Scientist: An arginine, long and positively charged, sits on a strand of our target, a RING-type E3 ubiquitin transferase from Percomorphaceae, or possibly one domain of it.

The target sequence is: MEKNLVEPVPQFIPQHLICPLTKKMFVDPVKTAYGTVYERKAIEEHLKKNQYDPLAGPGNELEMNDIRADQDMKKRVMDHRSRQIRF

The starting design, an 82-residue minibinder, is: SIAASDALLLKSPAVQARIKELKTTIRNLVKESNSEDLHDMAMQEIIKTGKKTGVSVKALRKAVRPEMKAVNAKLKEIAAAQ

Colleague: Every structure and binding outcome here is a computer prediction, with nothing measured. The starting design has no reliable placement on the target, so its contacts are unknown.

Scientist: The first step changes binder isoleucine 47, in helix 3, to tyrosine. Is predicted binding tighter or looser?

Colleague: Looser, so the start remains the running best. The variant has no reliable placement either, leaving the loss unexplained.

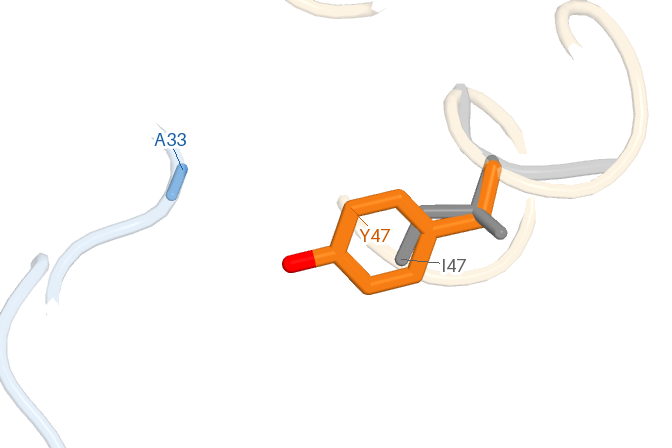
Isoleucine 47 to tyrosine near target Ala33, with the old binder overlaid on the new pose, the old side chain gray, the new orange and target residues blue. Throughout, dashed lines are the polar contacts of just the one model drawn; the text counts only contacts that most of the models share.

Scientist: Does predicted binding survive isoleucine 47 to valine together with arginine 61 to leucine, in the binder's helix 4?

Colleague: No, it weakens, and both are dropped. There are still no dependable contacts to say why.

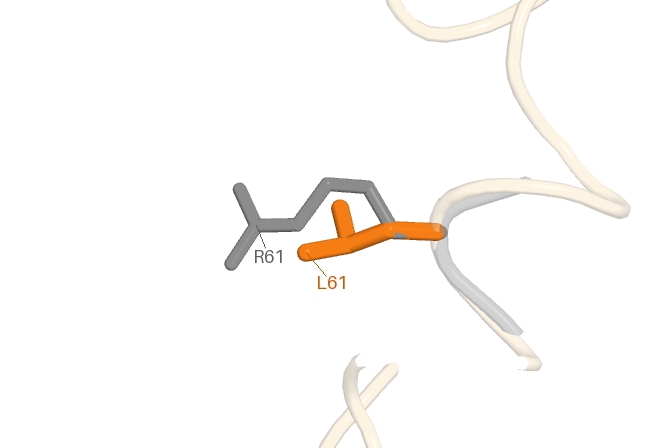
Arginine 61 to leucine, with the old binder overlaid on the new pose and no target residue close enough to draw.

Scientist: Say what methionine 43 to tryptophan, in helix 3, does to the interaction.

Colleague: It loosens the modelled interaction, so methionine stays. With the pose unsettled, I cannot tell whether tryptophan's bulk is responsible.

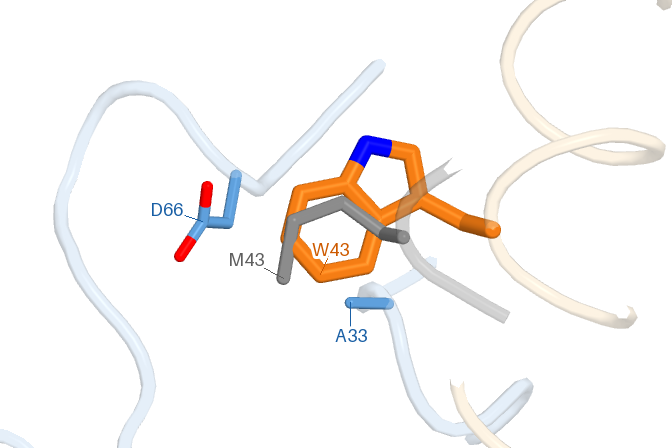
Methionine 43 to tryptophan, with target Ala33 and Asp66.

Scientist: Take aspartate 40 to phenylalanine in helix 3, with lysine 58 to histidine in helix 4. True or false: predicted binding stays about equal?

Colleague: False; it improves, and this becomes the running best, with a defined pose. Binder Phe40 rests against target Thr32, Ala33, Asp66 and Arg68, while binder His58 touches and hydrogen-bonds to target Glu61. The phenyl ring plausibly covers the nonpolar parts of those side chains, though this step cannot divide the credit.

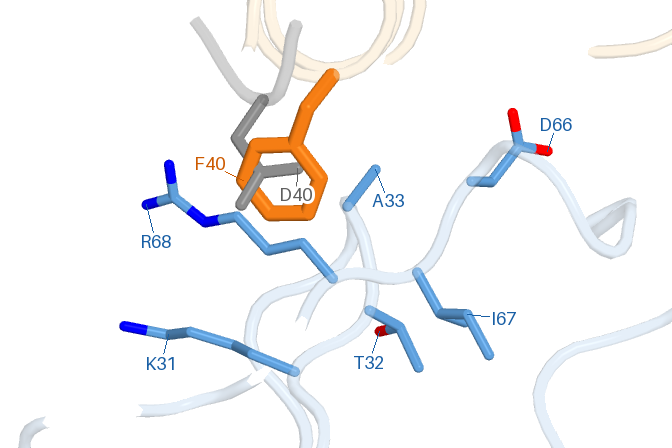
Aspartate 40 to phenylalanine, with target Thr32, Ala33, Asp66 and Arg68.

Scientist: Binder Met43 now lies against target Asp66. Any benefit from methionine 43 to glutamine?

Colleague: Yes, a large predicted benefit, and it is kept. Gln43 touches target Ala33 and Asp66 and hydrogen-bonds to the backbone of target Glu61. Its amide may help secure that loop in this design.

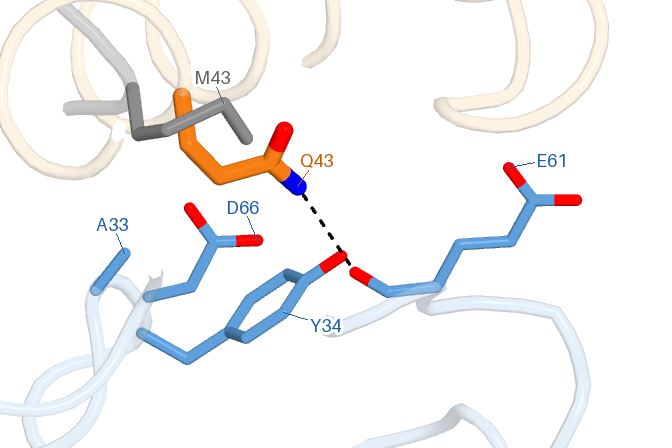
Methionine 43 to glutamine, with target Ala33, Tyr34, Glu61 and Asp66.

Scientist: Binder Gly50, in helix 3, has no consistent target contact. Does glycine 50 to serine make modelled binding tighter or looser?

Colleague: Neither; it is about the same, and glycine stays. Serine finds no lasting partner either, which probably explains the indifference.

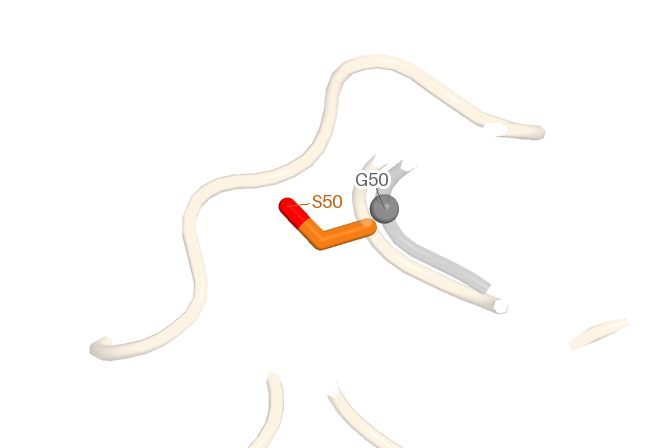
Glycine 50 to serine, with no target residue close enough to draw.

Scientist: Binder Pro66, in helix 4, also lacks a regular partner. Does binding survive proline 66 to aspartate?

Colleague: Yes, it is predicted to remain intact but no better, so proline stays. The added charge seems too far from the target to matter.

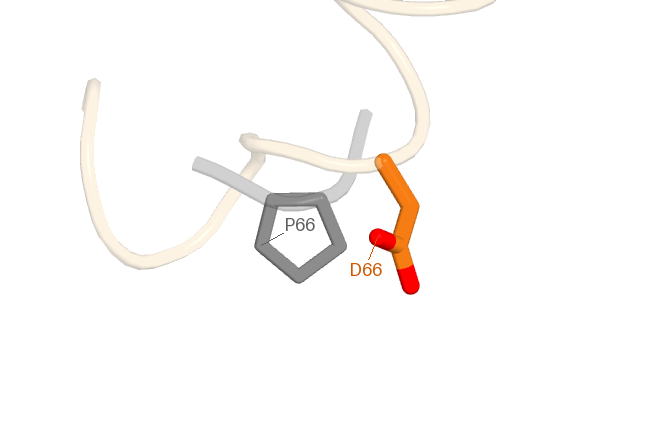
Proline 66 to aspartate, with no target residue within drawing range.

Scientist: Binder Phe40 touches target Thr32, Ala33, Asp66, Ile67 and Arg68, and binder Arg61 forms a salt bridge with target Glu63. Say what phenylalanine 40 to aspartate plus arginine 61 to lysine does.

Colleague: The pair greatly loosens the predicted interaction and is discarded. The binder no longer settles into a reliable position. Lysine preserves the positive charge, whereas aspartate replaces a ring with an acid near target Asp66. I suspect position 40, but neither substitution is isolated.

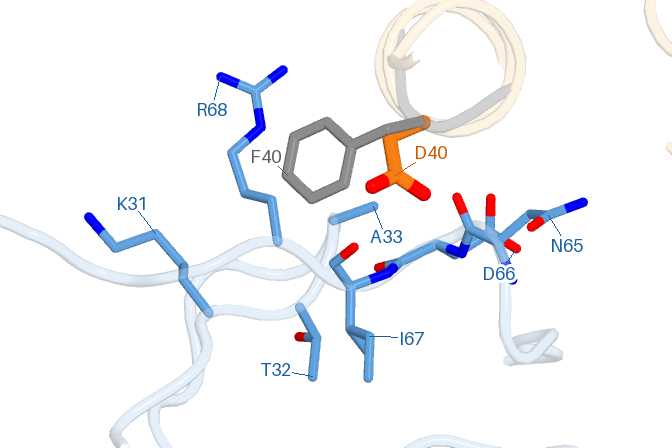
Phenylalanine 40 to aspartate, overlaid on the earlier pose, with target Ala33, Asp66, Ile67 and Arg68.

Scientist: Binder Met41, in helix 3, makes no persistent target contact. Claim: methionine 41 to leucine leaves predicted binding about equal.

Colleague: True, and the running best is unchanged. Leucine does not engage the target either, so this hydrophobic exchange probably leaves the interface alone.

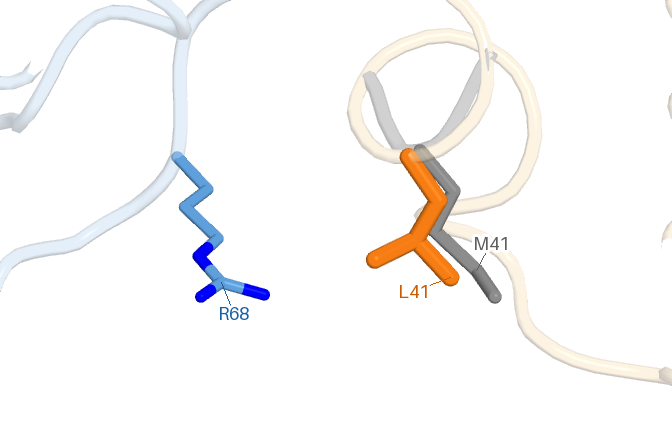
Methionine 41 to leucine, with target Arg68.

Scientist: Binder Val57, in helix 4, leans on target Tyr34. Any benefit from valine 57 to isoleucine?

Colleague: Yes, a predicted benefit, and it carries forward. Ile57 only grazes target Tyr34, Gly59, Asn60 and Glu61. Its extra carbon may fit these loops better, but such light contacts hardly explain the gain.

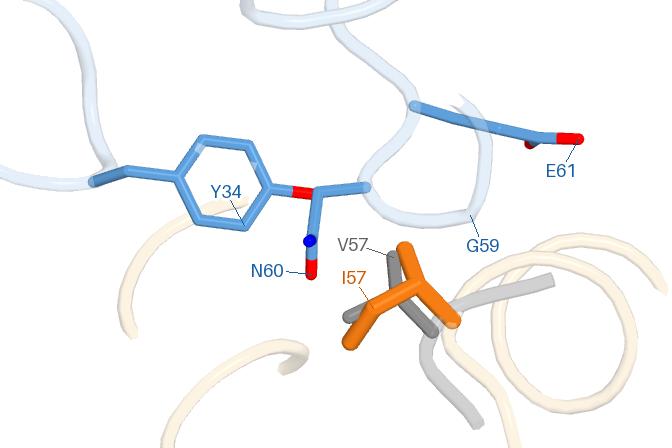
Valine 57 to isoleucine, with target Tyr34, Gly59, Asn60 and Glu61.

Scientist: Binder Phe40 keeps its packing and now shares a backbone-to-backbone hydrogen bond with target Asn65. Is phenylalanine 40 to isoleucine expected to bind more tightly or more loosely?

Colleague: Far more loosely, so phenylalanine stays. Ile40 still meets target Ala33, Asp66, Ile67 and Arg68, but loses Thr32 and the Asn65 bond. A shorter side chain that branches near the backbone probably cannot fill the patch as a flat ring does.

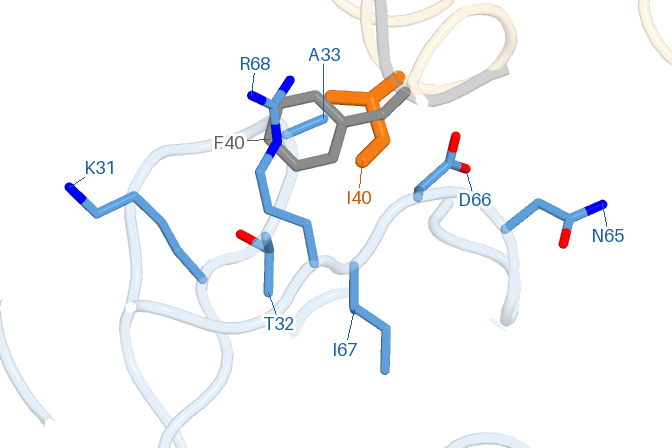
Phenylalanine 40 to isoleucine, with target Thr32, Ala33, Asn65 and Arg68.

Scientist: Binder Asp37, in a loop, lies against target Arg68 and forms a salt bridge with it, while binder Ile57 brushes the target loops. Does predicted binding survive aspartate 37 to glutamate with isoleucine 57 to threonine?

Colleague: No, it weakens, and neither is kept. Glu37 preserves the Arg68 contacts. Thr57 touches target Tyr34 and hydrogen-bonds to it and to the backbones of Gly59 and Glu61, but binder Arg61 loses a salt bridge with target Glu61. The new bonds may not repay that loss and the cost of shedding water, though either substitution could be responsible.

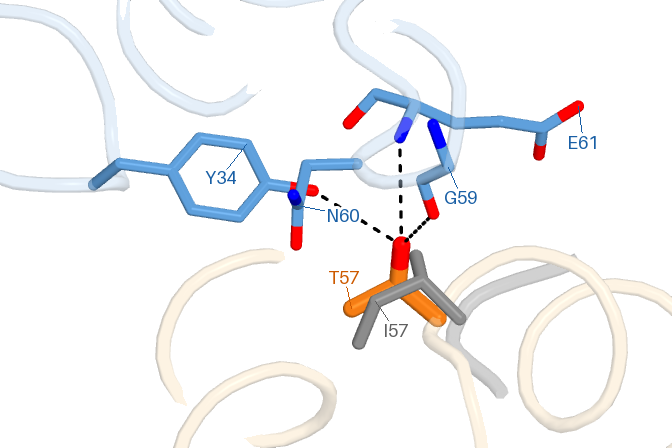
Isoleucine 57 to threonine, with target Tyr34, Gly59, Asn60 and Glu61.

Scientist: Return to binder Phe40, on its patch around target Ala33 and Arg68. Say what phenylalanine 40 to histidine does.

Colleague: It sharply loosens the computed interaction and is dropped. His40 touches only target Lys31 and Ala33. Binder Asp37 trades target Arg68 for a salt bridge with Lys31, and binder His39 gives up its hydrogen bond to target Glu63 to engage Arg68. The smaller, more polar ring apparently lets the interface shift.

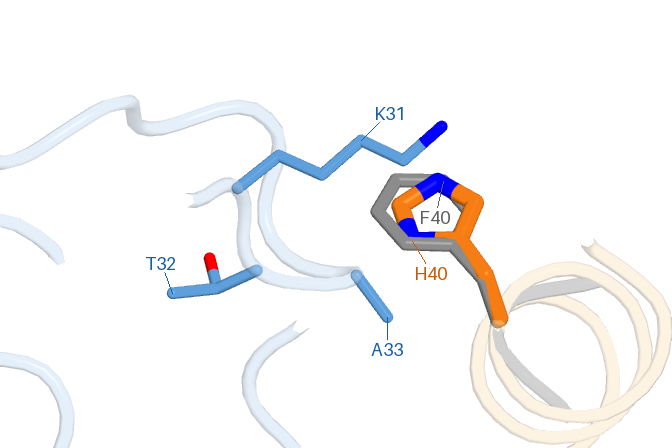
Phenylalanine 40 to histidine, with the old binder overlaid on the new pose beside target Lys31, Thr32 and Ala33.

Scientist: In helix 3, binder His39 hydrogen-bonds to target Glu63 and Asp66 and touches Glu63 and Asn65. Binder Gln43 still meets target Ala33, Asp66 and the Glu61 backbone. True or false: histidine 39 to methionine with glutamine 43 to tyrosine leaves predicted binding about equal?

Colleague: False; it is far worse, and the running best stands. No trustworthy pose remains. Methionine cannot replace histidine's hydrogen bonds, and tyrosine may crowd the site, but their effects cannot be separated.

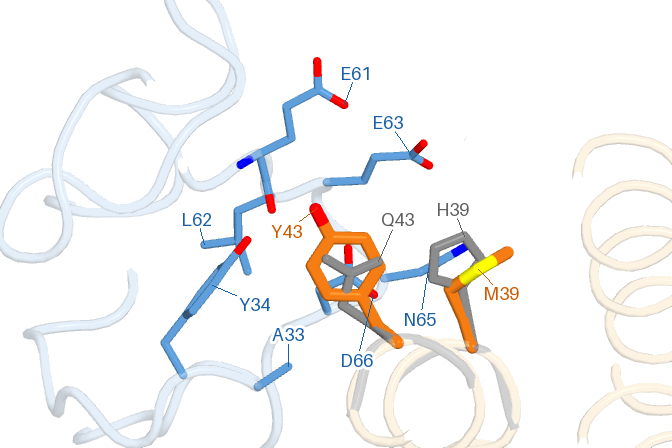
Histidine 39 to methionine and glutamine 43 to tyrosine, overlaid on the earlier pose, with target Ala33, Glu61, Glu63 and Asp66.

Scientist: Binder Phe40 still spans its patch, from target Thr32 to Arg68. Any benefit from phenylalanine 40 to leucine?

Colleague: None. It is a predicted liability, though milder than isoleucine or histidine, and phenylalanine stays. Leu40 retains target Ala33, Asp66 and Arg68, but loses Thr32, Ile67 and the Asn65 bond. Being nonpolar and branching farther out, leucine may imitate the ring somewhat better.

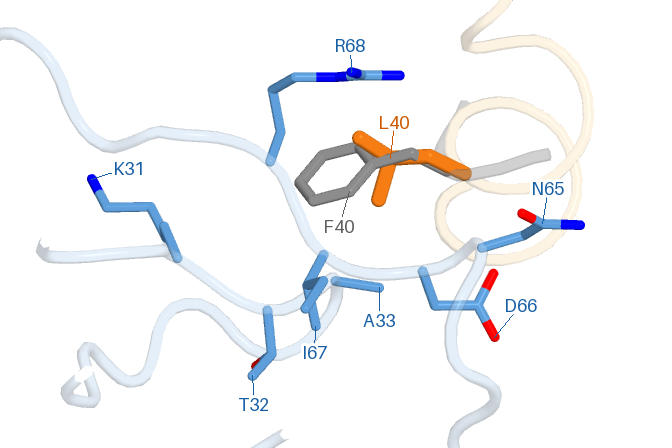
Phenylalanine 40 to leucine, with target Thr32, Ala33, Asp66, Ile67 and Arg68.

Scientist: Binder Met41 has no stable target partner, and Gln43 touches target Ala33 and Asp66 and bonds to the Glu61 backbone. With methionine 41 to alanine and glutamine 43 to methionine, is predicted binding tighter or looser?

Colleague: Tighter, and both are kept. Ala41 has no regular contact, while Met43 retains target Ala33 and Asp66 without the hydrogen bond. The contacts do not explain this, especially as glutamine is strongly preferred in the earlier design. Binder Ala41 or Ile57 may alter what suits position 43.

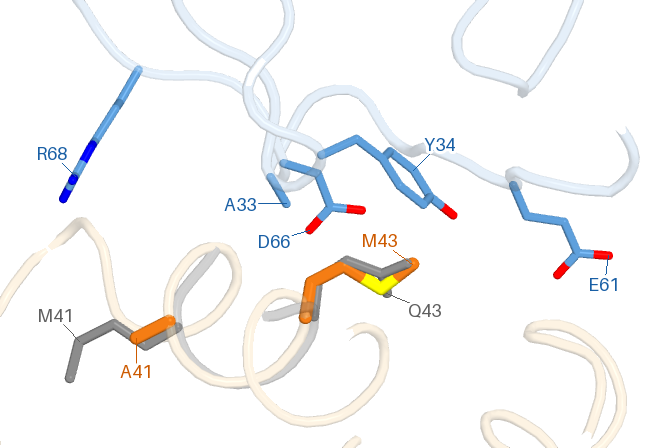
Methionine 41 to alanine and glutamine 43 to methionine, with target Ala33, Tyr34, Glu61, Asp66 and Arg68.

Scientist: Which design is best overall?

Colleague: That one, with a confidently modelled interface and far better predicted binding than the start. It carries aspartate 40 to phenylalanine, methionine 41 to alanine, valine 57 to isoleucine and lysine 58 to histidine.

Its sequence is: SIAASDALLLKSPAVQARIKELKTTIRNLVKESNSEDLHFAAMQEIIKTGKKTGVSIHALRKAVRPEMKAVNAKLKEIAAAQ

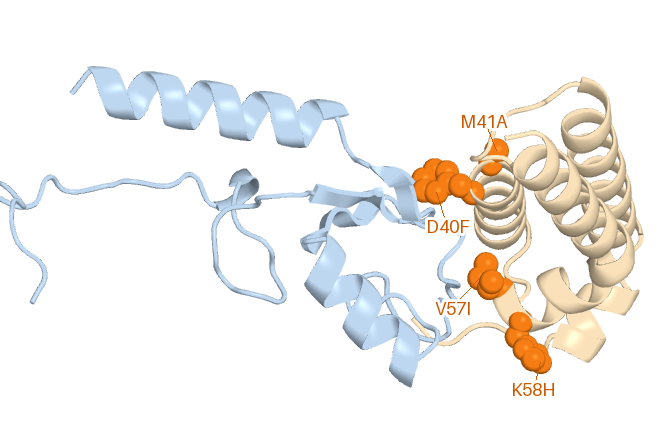
The whole final complex, with the target pale blue, the binder pale orange and side chains that differ from the start as orange spheres.

Scientist: What does this target want from a binder?

Colleague: Above all, the predictions favor phenylalanine at binder position 40, a broad nonpolar ring over target Thr32, Ala33, Asp66, Ile67 and Arg68. Binder Met43, Gln44 and Ile47 extend the packing around target Ala33, with Ile47 also reaching Tyr34. Position 43 takes a flexible, unbranched methionine or glutamine, depending on context, and isoleucine is preferred to valine at 57.

Polar partners surround that patch: binder Asp37 for target Arg68, binder His39 for target Glu63 and Asp66, binder His58 for target Glu61, and binder Arg61 for target Glu61 and Glu63. None of these is tested alone.

The predictions argue against smaller or polar side chains at 40, tyrosine at 47 and bulky aromatics at 43, although tyrosine at 43 appears only in a pair. Lone substitutions at positions that do not engage the target make little predicted difference, and extra hydrogen bonds do not guarantee a gain.